Side-chain swaps in a minibinder against Vairimorpha PSF3

The target is the DNA replication complex GINS protein PSF3 from Vairimorpha.

Target sequence: MNLLPLEDIVNAETKIKVVFNHKINNFGFLINDTTQDIEVGVKVDVPLYIAQFLLENKHCTLVNEILSEEIKNDLRANSSIINLNLLYTYFYYFISNFEDNDYVLNIMFSRYNCLFKLILKERLDEDDLYILDVSEKKVITTARKYFLLYRTFFIKS

Starting binder: DRFFKILMAFDDRPIPSIDGINPEVEELLDKLKEKAKESYKNGNEKIADDAIGAVIFVIVIAKFKPTEKEIEAIKKIVKEVLNQ

Here is the predicted structure of the unmutated complex.
């Protein structure tokens, strides 16, 4: 059952609210819903993998934008202070399915100076990590590994 | 890893540029980036992520205009990363 990495499983199970463009009979098996039929205009929370299929085949539309204009403006203005985990658990993994790569990279790079400071910090606090996406934490952890190794060359002269 | 794919697919958006970077350090960065691309292409995601971490580490140190001794330490670390 769980042959996929945990990140892929969690990302695939993230629920997206959609509204159906037409009636869908016996749809419950796809979304684990006890409702047999889904009427036009009904809003349903479906996992990402189902949402992608439904959206690609134009069976539904999104109820809410993946990133609202307010959130996009906040990211543009003050990306480094925003807790990406509160938006989506695997933020970059999730939004890369819906957003243009250029936009996603702009967010990553706008937060880069914050990441650089954390790499050089002697000790990381939970507050330092709290606002970071899982991919950002991975980059920091790996870079800090090499930074700490690098320091050993100068301690043992 | 989708983060790595996004980072490496964007030639127009390089990891922050560093004016006056030592040519030896620049060569090390190129080798690490190539290692990351090769590792990801071959399905070695953990090795690719590790190489990206090394890229970021080197970039951070390069901002402080490393001395010859510091460059030698960086070379030793990069050599181990490349041999993975």
């Amino acid at each position: 059952m769980n042959l996929l990495p945990l990140e892929d499983i969690v990302n695939a199970e993230t629920k997206i609210k959609v509204v159906f463009n037409h009636k869908i009979n016996n749809f419950g098996f796809l979304i684990n819903d006890t409702t047999q039929d889904i009427e036009v205009g009904v809003k349903v929370d479906v996992p990402l993998y189902i949402a992608q299929f439904l959206l690609e085949n134009k069976h539904c539309t999104l109820v809410n934008e993946i990133l609202s204009e307010e959130i996009k403006n906040d990211l543009r203005a003050n990306s480094s202070i925003i807790n990406l985990n509160l938006l989506y658990t695997y933020f970059y993994y999730f939004i890369s399915n819906f957003e243009d790569n250029d936009y996603v990279l702009n967010i990553m790079f706008s937060r880069y100076n914050c990441l650089f400071k954390l790499i050089l910090k002697e000790r990381l606090d939970e507050d330092d990590l709290y606002i970071l996406d899982v991919s950002e934490k991975k980059v920091i952890t790996t870079a800090r590994k090499y930074f700490l190794l690098y320091r050993t060359f100068f301690i043992k002269s | 890893d989708r983060f790595f794919k996004i980072l490496m697919a964007f030639d127009d958006r390089p990891i922050p540029s560093i004016d006056g970077i030592n040519p030896e350090v620049e060569e090390l960065l190129d080798k690490l980036k190539e290692k990351a691309k090769e590792s990801y292409k071959n399905g070695n995601e953990k090795i690719a992520d590790d190489a990206i971490g090394a890229v970021i580490f080197v970039i951070v140190i390069a901002k402080f205009k490393p001395t010859e001794k510091e460059i030698e330490a960086i070379k030793k670390i990069v050599k181990e990363v490349l041999n993975q």

All structures and effects on binding are computed predictions, not measurements.

The model suggests that R2W/I61M/F64Q/A73I raises affinity above that of the starting binder. Binder Trp2, in helix 1, trades arginine's hydrogen bonds to target Ser96 and Asn97 for broader packing that takes in Tyr92, Val104 and Leu105. Binder Met61 and Gln64 keep their predecessors' partners, while Ile73 sets a larger side chain against target Tyr150, Phe153 and Phe154. Added nonpolar contact may explain the gain, and this variant becomes the reference.

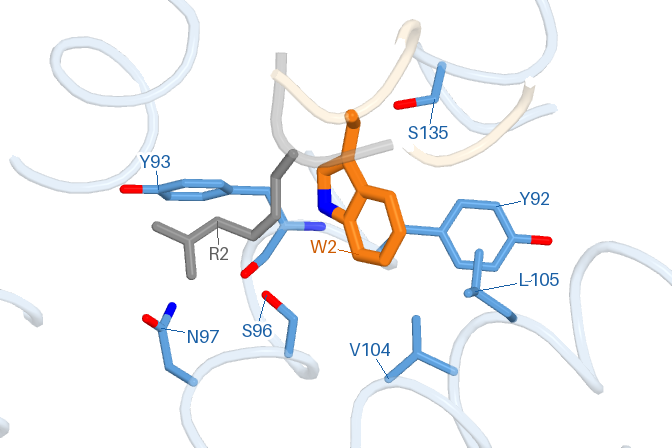
R2W beside target Tyr92, Tyr93, Ser96 and Leu105, with the old side chain gray, the new one orange and target residues blue. Throughout, dashed lines are the polar contacts of just the one model drawn; the description keeps to bonds found in a majority of the models.

With E45M/M61R/K63R/E70R, the complex is predicted to form far less readily. Binder Arg63 adds a hydrogen bond to target Asn113, and Met45 makes no lasting contact. Binder Arg61 and Arg70 both lie against target Tyr150, where crowding positive charges onto an aromatic surface may be costly. The swaps are dropped.

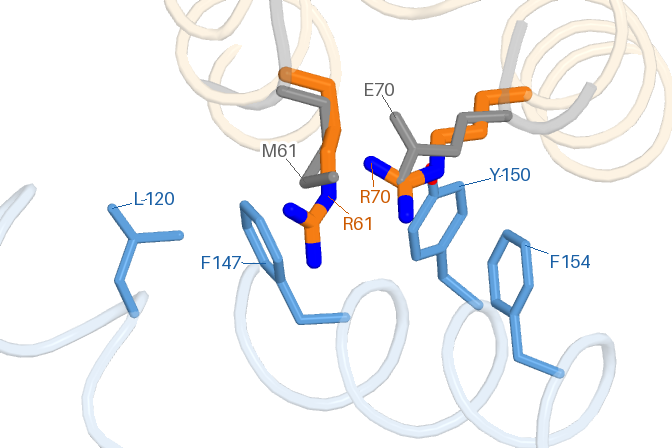
M61R and E70R with target Phe147, Tyr150 and Phe154.

Against the reference, R13W/I15L/V60W/I77Y is predicted to bind much more weakly. The model finds no reliable placement for it, and it is discarded. In the reference, binder Arg13 hydrogen-bonds to target Asn106, while Val60 and Ile77 nestle against largely aromatic patches that may lack room for additional rings.

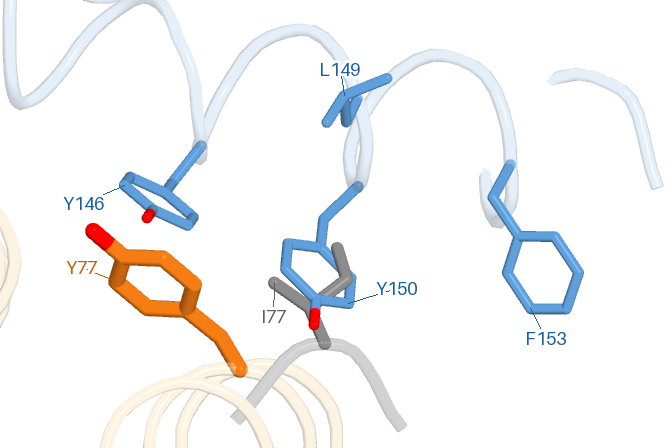
I77Y with target Tyr146, Leu149, Tyr150 and Phe153.

W2R/F10L/P14L/K63R moves predicted binding upward. The binder shifts on the target. In helix 1, Leu10 meets target Met108 and Phe109 where phenylalanine met Tyr112, and Leu14 covers Phe109, Tyr112 and Phe116 where proline made no stable contact. Leucine also suits a helix better than proline, so this pair is a plausible source of the gain. Binder Arg2 hydrogen-bonds to the backbone of target Ser96, and Arg63 stays on Phe116. Tryptophan at position 2 is evidently dispensable, and this variant becomes the reference.

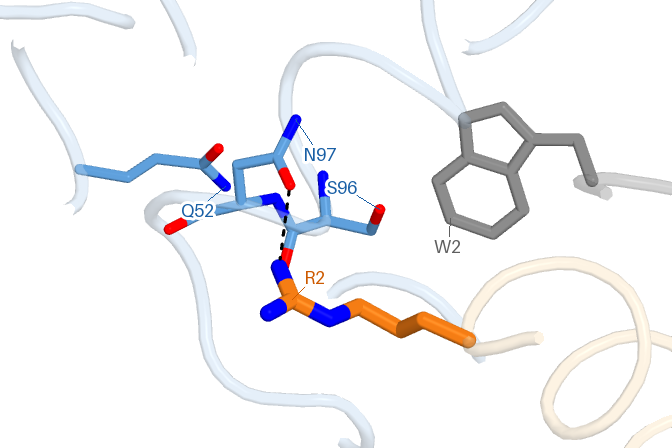
W2R near target Ser96 and Asn97, with the old binder laid onto the new pose.

With D1E/F3Y/I56D/E70I in place, the binder is predicted to bind less well. Binder Tyr3 adds a hydrogen bond to target Ser135, and Glu1 only grazes Glu7. In helix 3, however, Asp56 loses isoleucine's contacts with target Phe116 and Ala143, and a carboxylate in this nonpolar site is a likely liability. Binder Ile70 keeps the same aromatic partners. The reference stands.

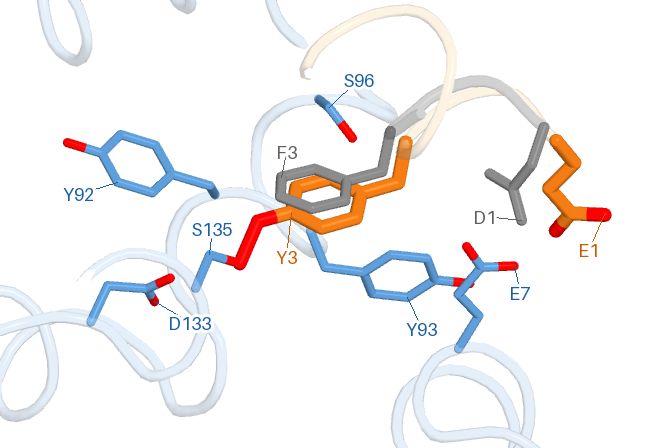
F3Y and D1E with target Glu7, Tyr92, Tyr93 and Ser135.

The model suggests that D1R/L10F/R13S/D49Q leaves affinity far lower than before. Binder Ser13 lacks arginine's hydrogen bond to target Asn106, Gln49 gives up the salt bridge to Lys138, and Phe10 moves from Met108 toward Tyr112. Removing binder Asp1 from beside the like-charged target Glu7 does not make up for these changes, which are not kept.

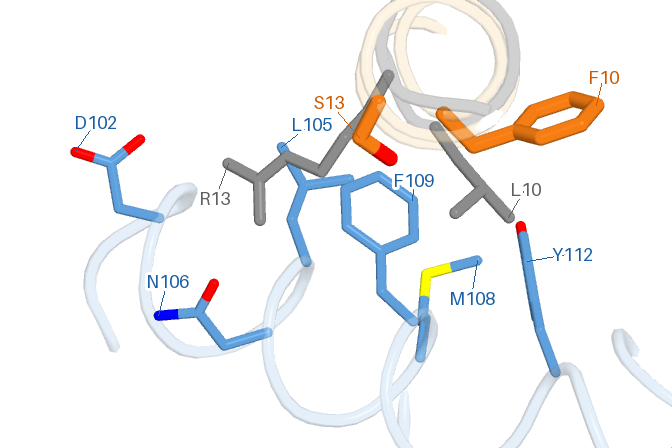
L10F and R13S with target Asn106, Met108, Phe109 and Tyr112.

With L10F/N22D/D50E/R63K, the modelled complex forms much less readily. The contacts offer little explanation: binder Glu50 keeps the salt bridge to target Lys145, Lys63 stays on Phe116, Asp22 is away from the interface, and Phe10 extends its reach to Leu105 and Tyr112. Wider contact need not mean a better fit, and the reference is unchanged.

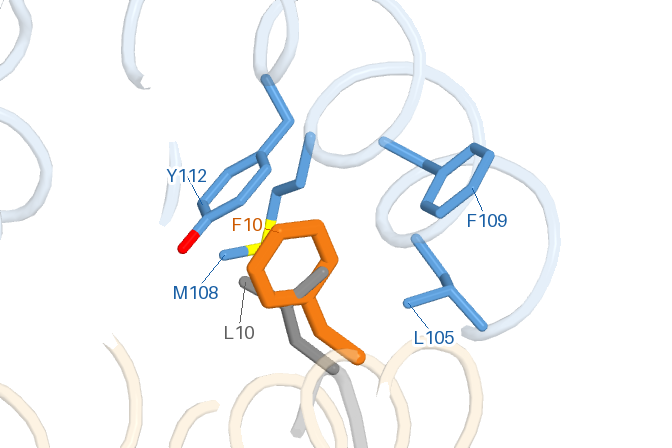
L10F with target Leu105, Met108, Phe109 and Tyr112.

Compared with the reference, F3K/L14E/I52V/M61L is predicted to be weaker. The pose shifts, and binder Lys3 leaves target Tyr92 and Tyr93, with the neighboring Phe4 taking over. Binder Glu14 loses target Tyr112 and Phe116, and Ile6 also loses contacts. Val52 and Leu61 change little. Charged side chains probably suit these aromatic patches poorly, and the variant is set aside.

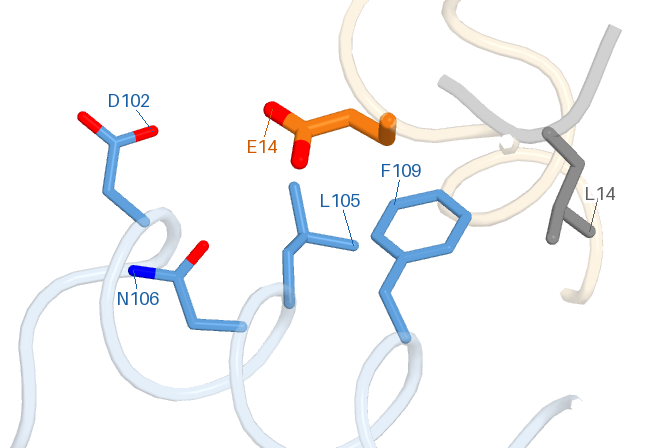
L14E near target Leu105 and Phe109, with the old binder laid onto the new pose.

R2A/A9E/R13G/G53E sends predicted binding sharply downward. No dependable pose emerges, and the variant is dropped. The swaps remove the arginines that hydrogen-bond to target Ser96 and Asn106. Binder Gly53 sits just off target Val139, Thr142 and Ala143 in the reference, so a glutamate there may be both cramped and poorly solvated.

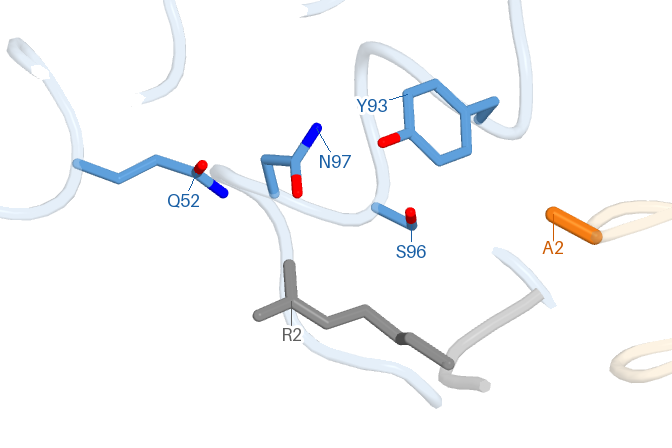
R2A near target Ser96 and Asn97, with the variant laid onto the earlier design's pose.

Carrying R2E/D50G/F57I/I77V, the binder is expected to bind far worse. Its position on the target is uncertain, and it is not retained. Binder Gly50 cannot pair with target Lys145 and may loosen helix 3. The smaller side chains at 57 and 77 could also leave gaps against target Tyr146 and Tyr150.

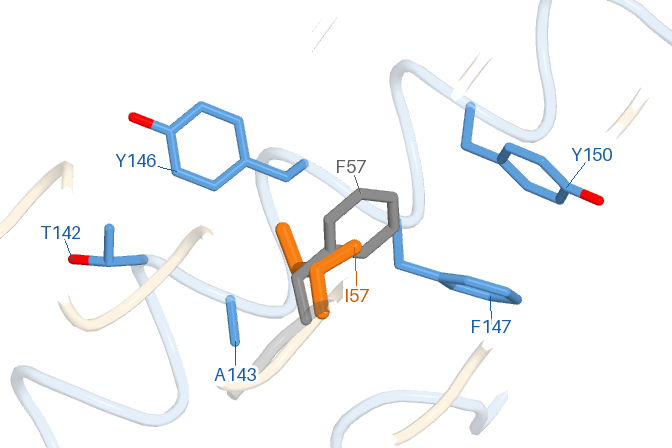
F57I with target Ala143, Tyr146, Phe147 and Tyr150, the variant laid onto the earlier design's pose.

The model suggests that F3Q/I6L/A9Y/I56F leaves affinity about where it was. Binder Gln3 stays against target Tyr92 and Tyr93 and hydrogen-bonds to the Tyr92 backbone. Binder Leu6 adds target Met108, Tyr9 remains on Leu105, and Phe56 exchanges Ala143 for Tyr112. These sites seem to accept other uncharged side chains that preserve packing, but the reference is not displaced.

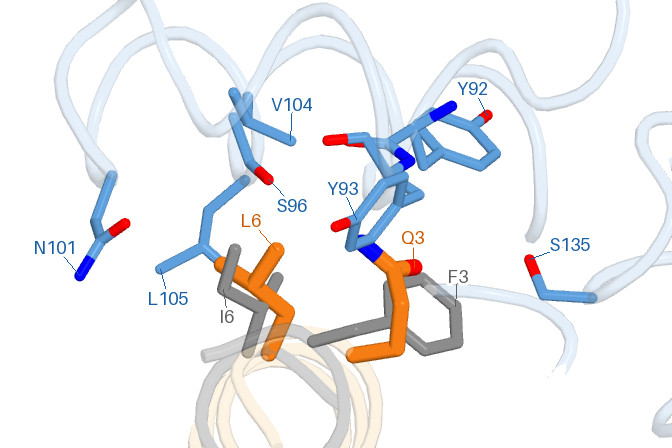
I6L and F3Q with target Tyr92, Tyr93, Val104 and Leu105.

With D1N/R13I/D50S/F57Y, the complex is predicted to form far less readily. The model cannot settle on a pose, and the swaps are discarded. Binder Ile13 cannot hydrogen-bond to target Asn106 through its side chain, Ser50 has no charge to offer Lys145, and Tyr57 brings a hydroxyl to a site that phenylalanine occupied. Any of these could contribute.

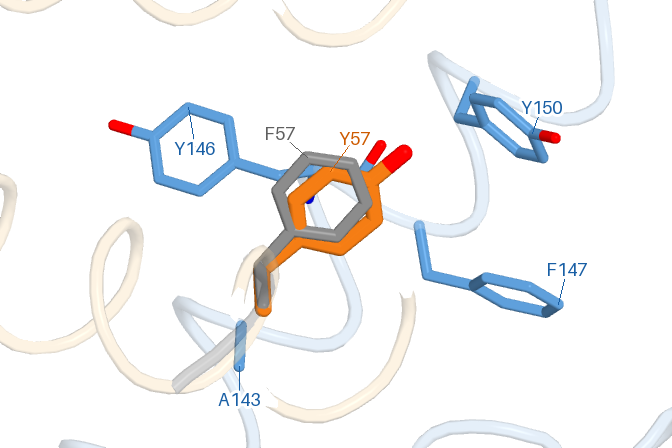
F57Y with target Ala143, Tyr146, Phe147 and Tyr150, the variant laid onto the earlier design's pose.

Relative to the reference, A9W/I56V/F57Y/E70N is much weaker in the prediction. It too lacks a trustworthy pose and is dropped. Binder Val56 offers less surface to target Phe116 and Val139, and Trp9 adds bulk beside Leu105. Tyr57 is shared with the previous variant, which casts suspicion on it without isolating its effect.

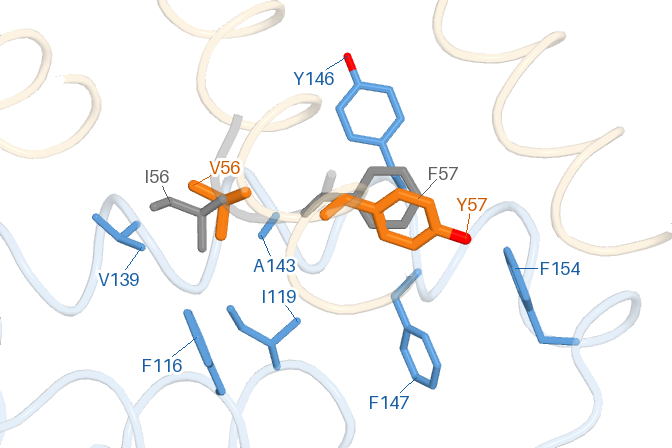
F57Y and I56V with target Phe116, Val139, Ala143 and Phe147, the variant laid onto the earlier design's pose.

A9R/R63K/K76R/V81I moves predicted binding in neither direction. Binder Arg9 gains a salt bridge to target Asp102. In helix 4, Arg76 engages target Phe153 more fully, while Ile81 only brushes Tyr146 and Glu70 leaves Tyr150, so gains and losses may cancel. Lys63 appears tolerable here, making it an unlikely sole cause of the earlier drop with L10F/N22D/D50E/R63K. The reference stays.

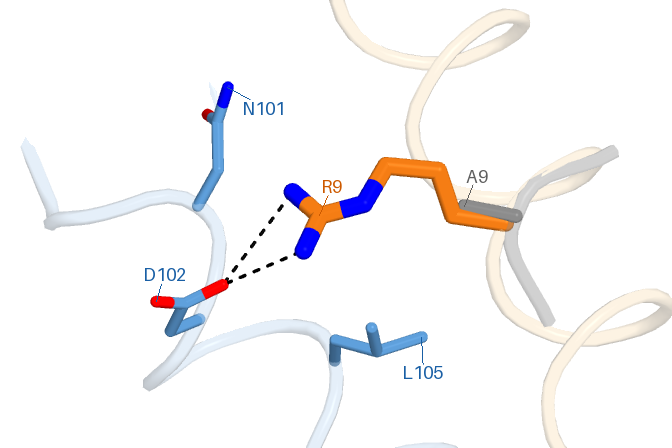
A9R with target Asn101, Asp102 and Leu105.

With L10I/D50E/F57Y/E70D in place, the binder is expected to bind much worse. Binder Ile10 loses target Phe109, Tyr57 loses Ala143, and Asp70 trades packing on Tyr150 and Phe154 for a hydrogen bond to Tyr150. Glu50 retains its salt bridge, but binder Ile6 and Ile74 both shed contacts. Conservative swaps may together disturb the fit along the interface, and these are not kept.

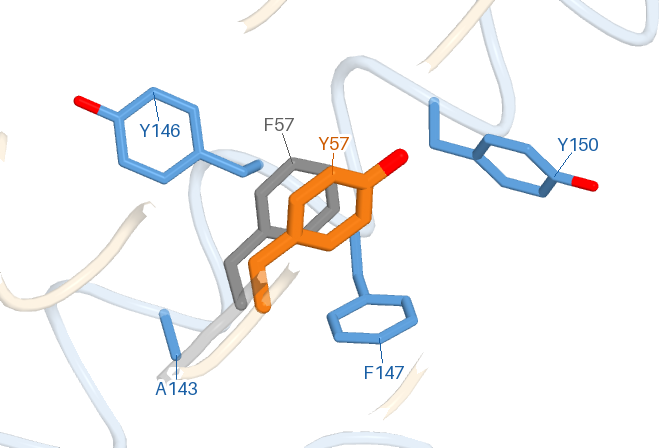
F57Y with target Ala143, Tyr146, Phe147 and Tyr150.

The best design comes from W2R/F10L/P14L/K63R and differs from the start by F10L/P14L/I61M/K63R/F64Q/A73I. It is predicted to bind far better than the starting binder, with a confidently modelled interface.

Final binder: DRFFKILMALDDRLIPSIDGINPEVEELLDKLKEKAKESYKNGNEKIADDAIGAVIFVIVMARQKPTEKEIEIIKKIVKEVLNQ

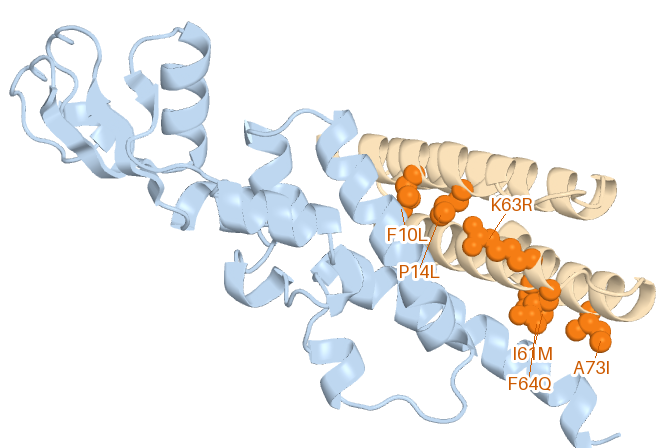
The final complex, with the target pale blue, the binder pale orange and side chains that differ from the start as orange spheres.

The predictions favor close nonpolar packing on this target's aromatic helical surface, although swaps always came in groups and no single effect is isolated. In binder helix 1, they favor leucines at 10 and 14 against target Met108, Phe109, Tyr112 and Phe116. In helix 3, they favor a sizeable hydrophobic residue at 56, phenylalanine at 57 against target Ala143, Tyr146, Phe147 and Tyr150, and Val60 and Met61 alongside. In helix 4, isoleucines at 73 and 77 cover the patch around target Tyr150.

The favored polar contacts are binder Arg13 to target Asn106, Asp49 to Lys138 and Asp50 to Lys145. Every variant that replaces Arg13, Asp50, Phe57 or the newly installed Leu10 is predicted to be far weaker, and every one replacing Glu70 loses ground. Positions 2, 3, 6, 9 and 63 allow some choice. The predictions argue against introducing charge at 3, 14, 56 or 61, against large rings at 60 and 77, and against counting on an extra hydrogen bond or salt bridge to offset lost packing.